# Nanobody mutations against a staphylobilin-producing heme oxygenase

The target is a staphylobilin-producing heme oxygenase, a heme-degrading enzyme, from Pseudomonadota. Its sequence may represent a single domain: MYLTMNRFRVTRGQEQAFEDMWAARDSHLKEVEGFVAFHLVKGAVEDDHTLYASHTTWRDKASFEAWTKSEAFRKAHSGVRPNVDLYQGPPVLEVFESVLDLT

The site combines strands, neighbouring helices and a proline-containing loop.

Starting nanobody (VHH): DVQLVESGGGLVQAGGSLRLSCAASGFTELVTVWYWGRQAPGKGREWVSDIDLIEGGIYYASSVKGRFTISRDNAKNTLYLQMNNLKPEDTALYYCVKQILRKNRRNLDVWGQGTQVTVSS

Predicted complex (target, then binder):
Amino acid sequence: MYLTMNRFRVTRGQEQAFEDMWAARDSHLKEVEGFVAFHLVKGAVEDDHTLYASHTTWRDKASFEAWTKSEAFRKAHSGVRPNVDLYQGPPVLEVFESVLDLT
Amino acid sequence: DVQLVESGGGLVQAGGSLRLSCAASGFTELVTVWYWGRQAPGKGREWVSDIDLIEGGIYYASSVKGRFTISRDNAKNTLYLQMNNLKPEDTALYYCVKQILRKNRRNLDVWGQGTQVTVSS
Repeated sequence: MYLTMNRFRVTRGQEQAFEDMWAARDSHLKEVEGFVAFHLVKGAVEDDHTLYASHTTWRDKASFEAWTKSEAFRKAHSGVRPNVDLYQGPPVLEVFESVLDLT
Repeated sequence: DVQLVESGGGLVQAGGSLRLSCAASGFTELVTVWYWGRQAPGKGREWVSDIDLIEGGIYYASSVKGRFTISRDNAKNTLYLQMNNLKPEDTALYYCVKQILRKNRRNLDVWGQGTQVTVSS
């Protein structure tokens, strides 16, 4: 499996606004070949931010890469409106390939 | 190899406008974020605005909200920053950054050299 973690440093006090924005998104991920699961996850609470991540599981790396070139990807990035005061900086993507799967 | 070239900086009066450009070439790996940062004299680097190329979205630092607009032209492979109602505190070296996802390695930030913006009162 191939796991992606896009990490967001969400400004303190903006946690609900961030979660609401994600809940309102029209996600096309479930339609994508090789998509397995998605979780928006909340992590550590720091002085100036709360850590969140979009945790996506793909069947393999090729499925993720094909998605970045797909119509579903393009639709997810069209019509996006600017969000203000939500973040303490740019998001950071981390990627992982599983070496052991226990299911 | 990969290159980012900023342009459009200069001297402008307070209340004025400038449009910055960042031309990209040579990128073959997946770009995850393309963003503007700035560094005022004697200060640390400050994130200004970004386009998240993975999850989507355009985001602004609170200090520039409502005054600056980020955009891109995919055909020209160029990122823009429209800066309106400029203030003396906007004086800085402005640079663009692409964050790339590298195969089997840490992500890499690729930096341009920057373009100077000076706002006089």

All structures and binding changes here come from computer prediction rather than experiment. Numbering is sequential along each chain, and residues belong to the nanobody unless marked as the target's. Each round is compared with the working design, the best so far.

## Round 1: E to Y at position 55

Tyrosine scores below the starting glutamate and is dropped. In CDR2, E55 lies against target N6, F8 and W22 and hydrogen bonds to target S54. A bulky ring may fit poorly here, but the mutant cannot be placed reliably.

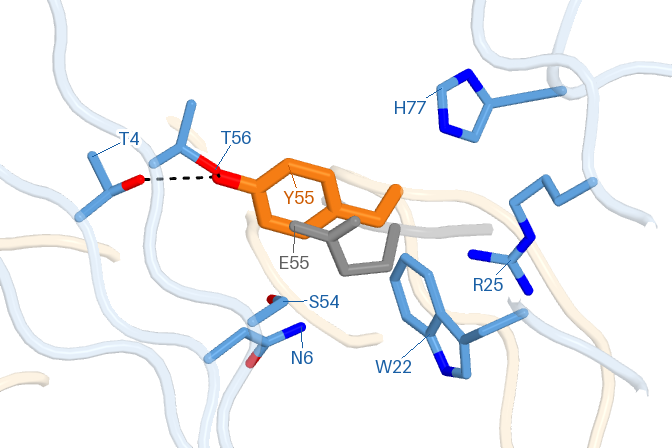
E to Y at position 55, with the old side chain gray, the new one orange and target residues, including W22, R25 and S54, blue. The close-ups each come from a single predicted structure, whose polar contacts are dashed; the text goes by what most predictions agree on, which may be fewer bonds.

## Round 2: D to N at position 52

Predicted affinity falls with asparagine, so aspartate stays. D52 in CDR2 hydrogen bonds to target N6 and touches target P91. Asparagine is similar in size but neutral, suggesting that the carboxylate matters, although the new geometry is uncertain.

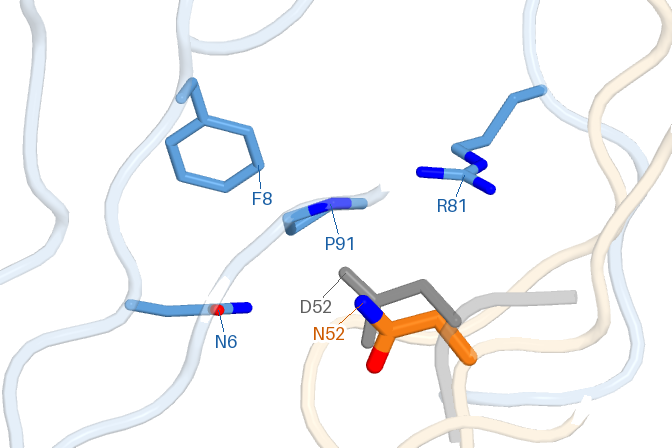
D to N at position 52, near target N6 and P91.

## Round 3: D to E at position 52

Glutamate also comes out behind in the prediction and is discarded. No dependable structure emerges. Since it keeps the charge but adds a carbon, the bond to target N6 may also depend on aspartate's short reach.

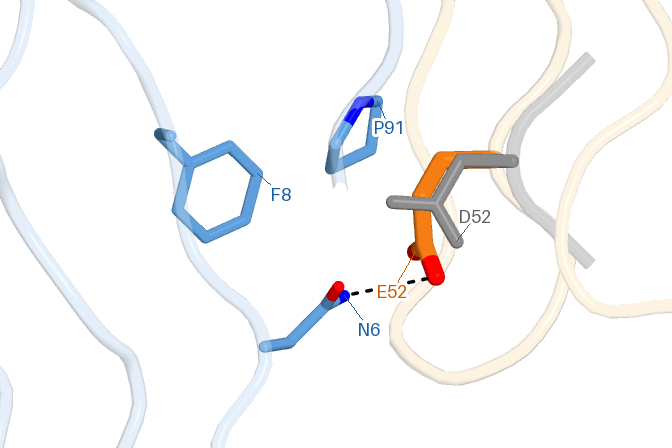
D to E at position 52, near target N6, F8 and P91.

## Round 4: V to Y at position 33

This mutant scores far below the working design, and valine stays. V33 in CDR1 rests on target P91. There may be too little room for tyrosine, though the model is too uncertain to show a clash.

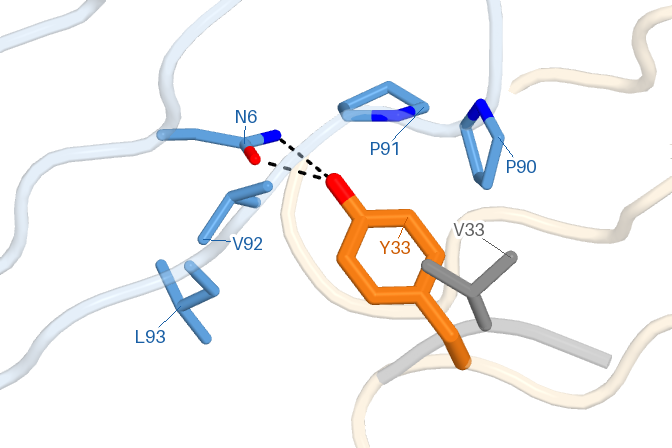
V to Y at position 33, beside target P90, P91 and L93.

## Round 5: N to T at position 107

Predicted affinity rises sharply, and the threonine mutant becomes the working design. Both residues hydrogen bond to the backbone of target L93, and the gains appear elsewhere in CDR3. Q99 now bonds to the target backbone at P91 and L93, and R105 meets target V95. Threonine's branched side chain may settle the loop against this strand.

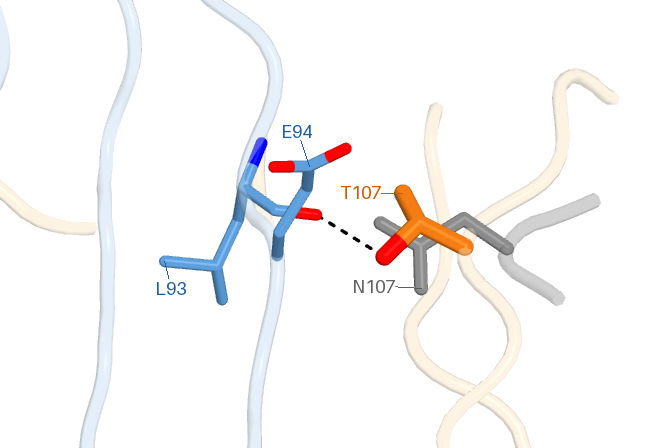
N to T at position 107, beside target L93 and E94.

## Round 6: Y to N at position 35, L to Y at position 101, R to S at position 105

The combination is expected to be a much weaker binder and is dropped. In the working design, Y35 in CDR1 touches target P90, L101 and R105 in CDR3 cover target V95, and R105 forms a salt bridge with target E97. Shortening Y35 and R105 plausibly sacrifices contacts, but the mutant's placement is unreliable and no single mutation can be blamed.

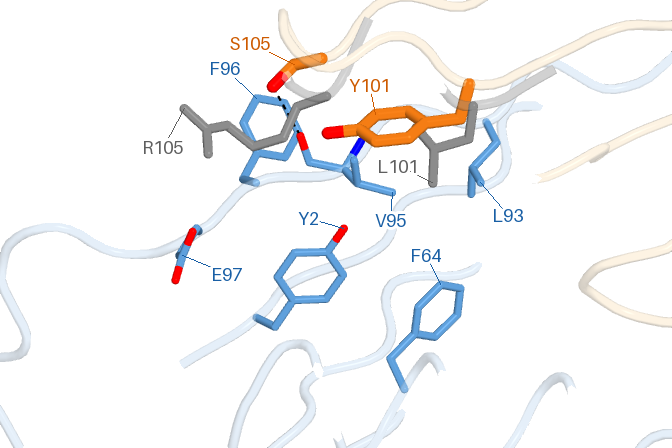
L to Y at position 101 and R to S at position 105, near target V95 and E97.

## Round 7: V to M at position 33

Methionine scores below valine and is not kept. It reaches target P90 as well as P91, and D50 and D52 gain salt bridges with target R81, but D52 loses target N6 and P91. Together with the tyrosine result, this suggests that extra bulk here disturbs neighbouring contacts.

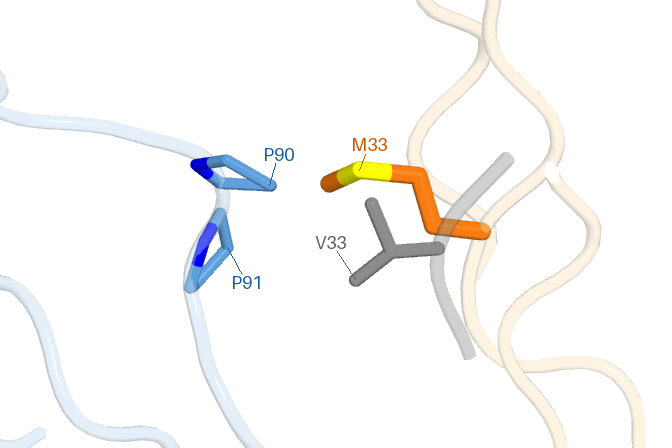
V to M at position 33, beside target P90 and P91.

## Round 8: D to G at position 50, I to V at position 58, Y to N at position 59

These CDR2 mutations come out ahead in the prediction, and all join the working design. Position 50 gives up its contact with target P90, while position 58 still only grazes the target. Where Y59 leaned on target Y87, N59 lies along target V84 to Y87 and hydrogen bonds to the backbone of target L86 and Y87. A small amide suits exposed backbone, though this round cannot apportion credit.

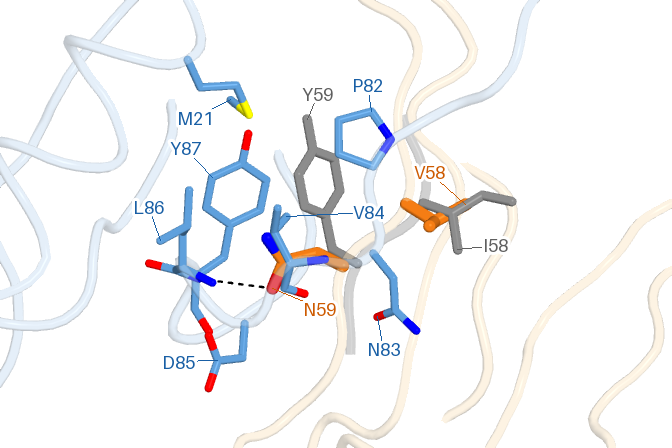
Y to N at position 59 and I to V at position 58, along target P82 to Y87.

## Round 9: I to Y at position 51, L to S at position 53, G to Q at position 56

Predicted affinity falls, and these CDR2 mutations are set aside. The backbone hydrogen bonds from positions 53, 54 and 56 to target H77 disappear, and the new residues make only glancing contacts. V58 and Y60 gain backbone bonds to target N83, apparently too little compensation.

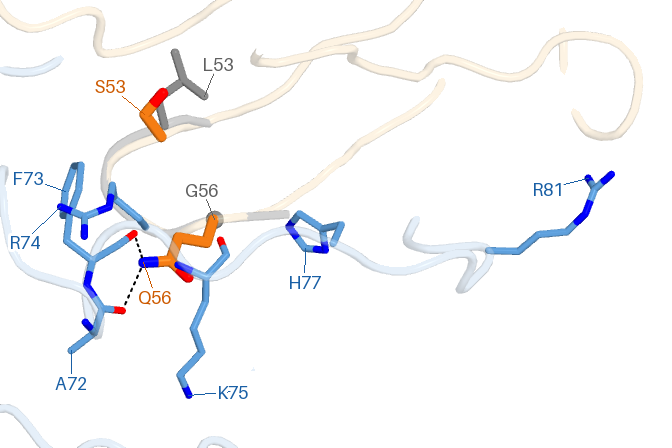
G to Q at position 56 and L to S at position 53, near target F73 and H77.

## Round 10: I to F at position 54, V to I at position 58, Q to R at position 99

This mutant scores about level with the working design, which stays. F54 in CDR2 nestles among target F64, W67, F73 and L93, and I58 gains a backbone bond to target N83. However, position 99 loses its bond to target L93, L30 leaves target F64, and D52 leaves target N6 and P91. Gains and losses may cancel.

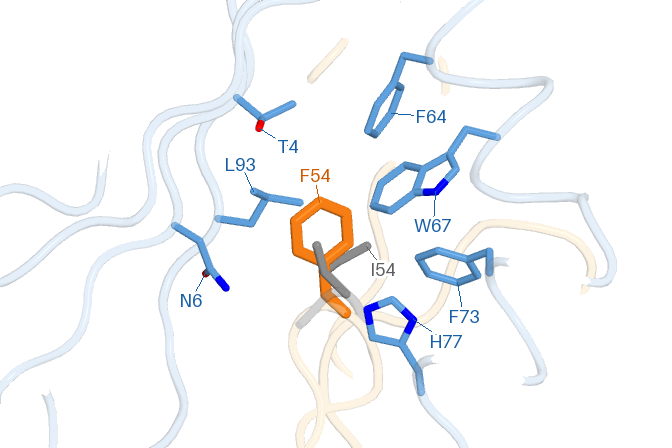
I to F at position 54, among target F64, W67 and F73.

## Round 11: I to F at position 54, N to Y at position 59, Q to R at position 99

The prediction puts this set behind, so it is dropped. F54 again reaches the target's aromatic cluster, but Y59 lacks asparagine's bonds to the target backbone, and L53 and G56 lose theirs to target H77. Added packing seems not to make up for these bonds.

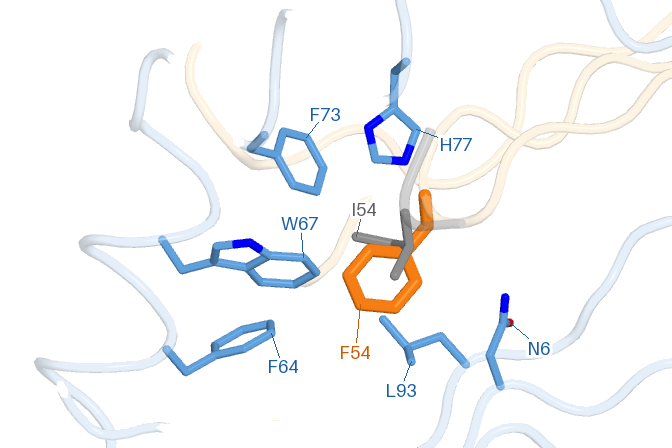
I to F at position 54, with target W67, F73 and H77.

## Round 12: I to H at position 54, G to Q at position 57, K to D at position 103

Predicted affinity falls steeply, and none is kept. H54 touches target F64 and L93 but loses the backbone bond to target H77. Q57 reaches target M21, W22 and Y87, D103 loses a faint contact with target K61, and Q99 no longer bonds to target L93. The lost bonds may contribute, but the cause is not isolated.

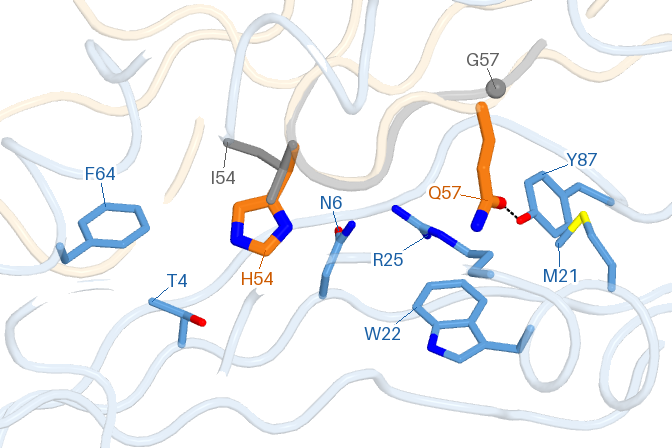
I to H at position 54 and G to Q at position 57, near target W22, F64 and Y87.

## Round 13: N to Y at position 59

Restoring tyrosine alone is expected to give a weaker binder, so N59 stays. The ring rests on target Y87, P90 and P91 but forfeits the hydrogen bonds to the backbone of target L86 and Y87. This supports a role for asparagine in the round 8 gain.

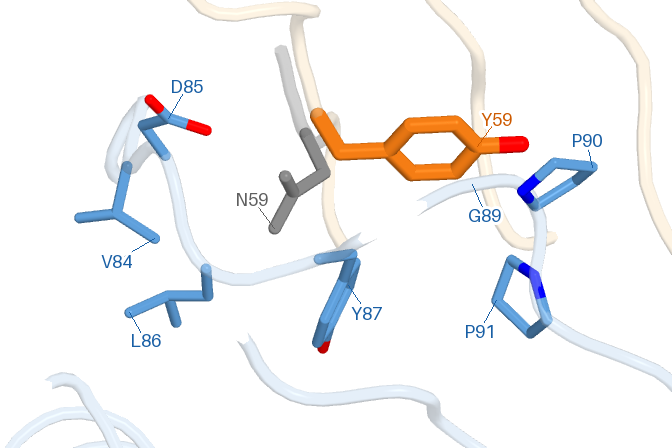
N to Y at position 59, near target L86, Y87 and P90.

## Round 14: K to I at position 103

Predicted affinity is essentially unchanged, and lysine remains. Either side chain only brushes target K61, so this CDR3 position appears peripheral.

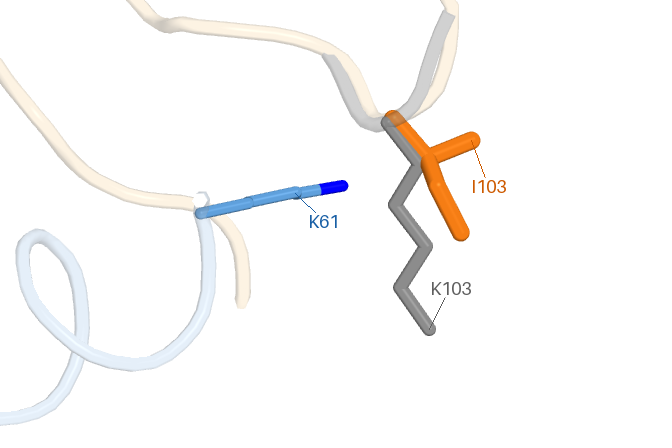
K to I at position 103, beside target K61.

## Round 15: L to I at position 30, N to F at position 59, L to D at position 101

The trio scores far below the working design and is discarded. I30 in CDR1 retains contact with target F64 and T68. F59, like tyrosine, loses the bonds to the target loop, and D101 largely loses contact with hydrophobic target V95, a poor partner for a carboxylate. Both losses probably contribute.

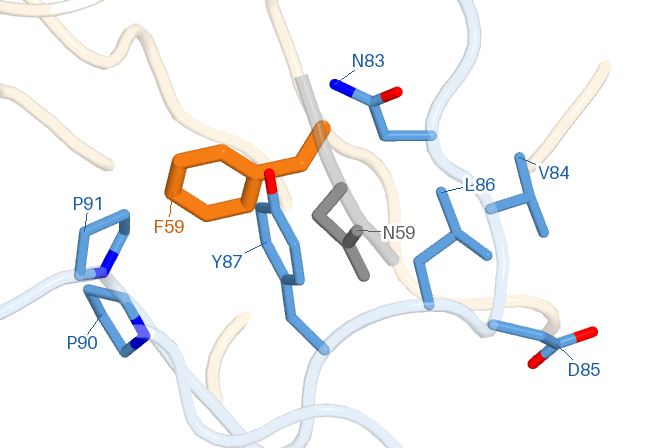
N to F at position 59, near target Y87, P90 and P91.

## Round 16: I to F at position 54

On its own, phenylalanine comes out behind in the prediction, so isoleucine stays. F54 keeps the backbone bond to target H77 and adds packing against target N6, F64, W67, F73 and L93. Yet L30 loses target F64, D52 its bond to target N6, and G56 its bond to target H77. The ring appears to gain contacts at its neighbours' expense.

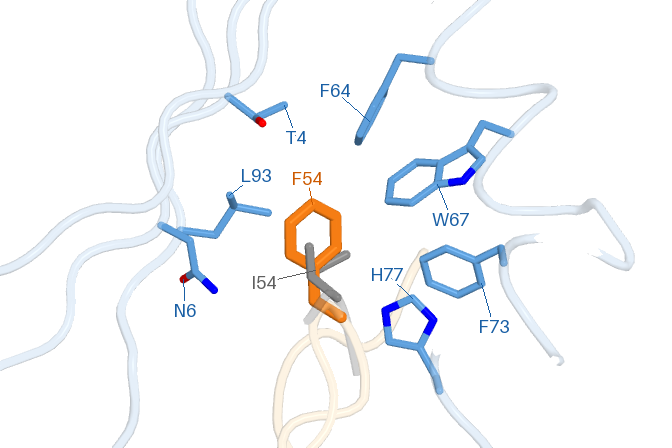
I to F at position 54, with target N6, F64 and H77.

## Round 17: L to D at position 30, L to R at position 101, R to N at position 105

A much weaker binder is predicted, and the set is dropped. D30 trades packing on target F64 and T68 for a place near the negative target E65. R101 forms a salt bridge with that glutamate but approaches the positive target K61, while N105 loses the bridge to target E97. Repulsion and lost contacts likely outweigh the new pairing.

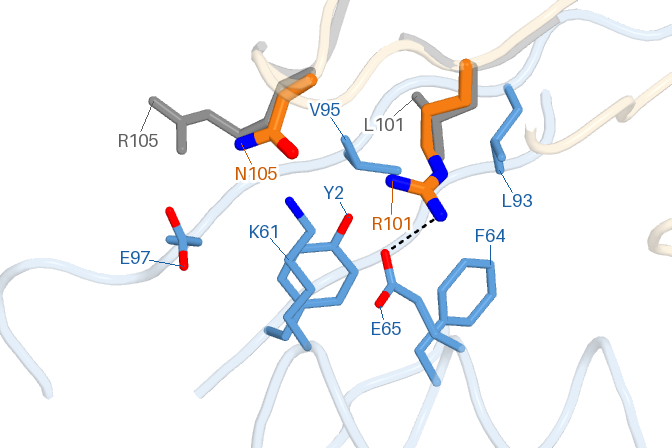
L to R at position 101 and R to N at position 105, near target K61, E65 and E97.

## Round 18: Q to R at position 99

Arginine scores about the same as glutamine and is not adopted. It keeps the bond to the backbone of target P91 and adds packing on target P90, perhaps offsetting the bonds to target L93 lost by positions 99 and 107.

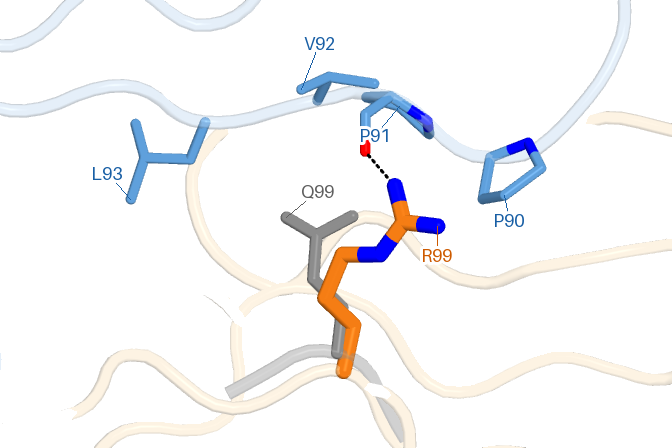
Q to R at position 99, beside target P90, P91 and L93.

## The final design

The best design overall: DVQLVESGGGLVQAGGSLRLSCAASGFTELVTVWYWGRQAPGKGREWVSGIDLIEGGVNYASSVKGRFTISRDNAKNTLYLQMNNLKPEDTALYYCVKQILRKNRRTLDVWGQGTQVTVSS

It carries D to G at position 50, I to V at position 58, Y to N at position 59 and N to T at position 107. It scores far above the start, and its interface is predicted with moderate confidence.

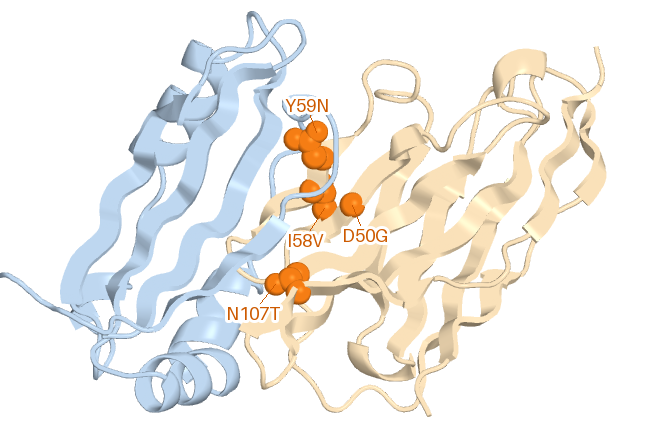
The final complex, with the target pale blue, the nanobody pale orange and side chains that differ from the start as orange spheres.

## What this target wants from a binder

The predictions favor compact polar side chains that bond to exposed target backbone: asparagine at 59 for target L86 and Y87, and threonine at 107 for target L93. They also favor keeping acidic D52 and E55 near target N6, and a CDR2 backbone that reaches target H77.

The modelled packing comes from L30 on target F64, a small V33 and aromatic Y35 on the target prolines, and L101 on target V95, with positive R105 pairing with target E97. Support for positions 30, 35, 101 and 105 comes only from combined mutations. Position 99 tolerates arginine, and 103 isoleucine.

The predictions argue against extra bulk at 33, aromatic rings at 54, 55 or 59 and, more tentatively, charges in place of the contacting leucines. Extra packing tends not to help when it costs existing hydrogen bonds.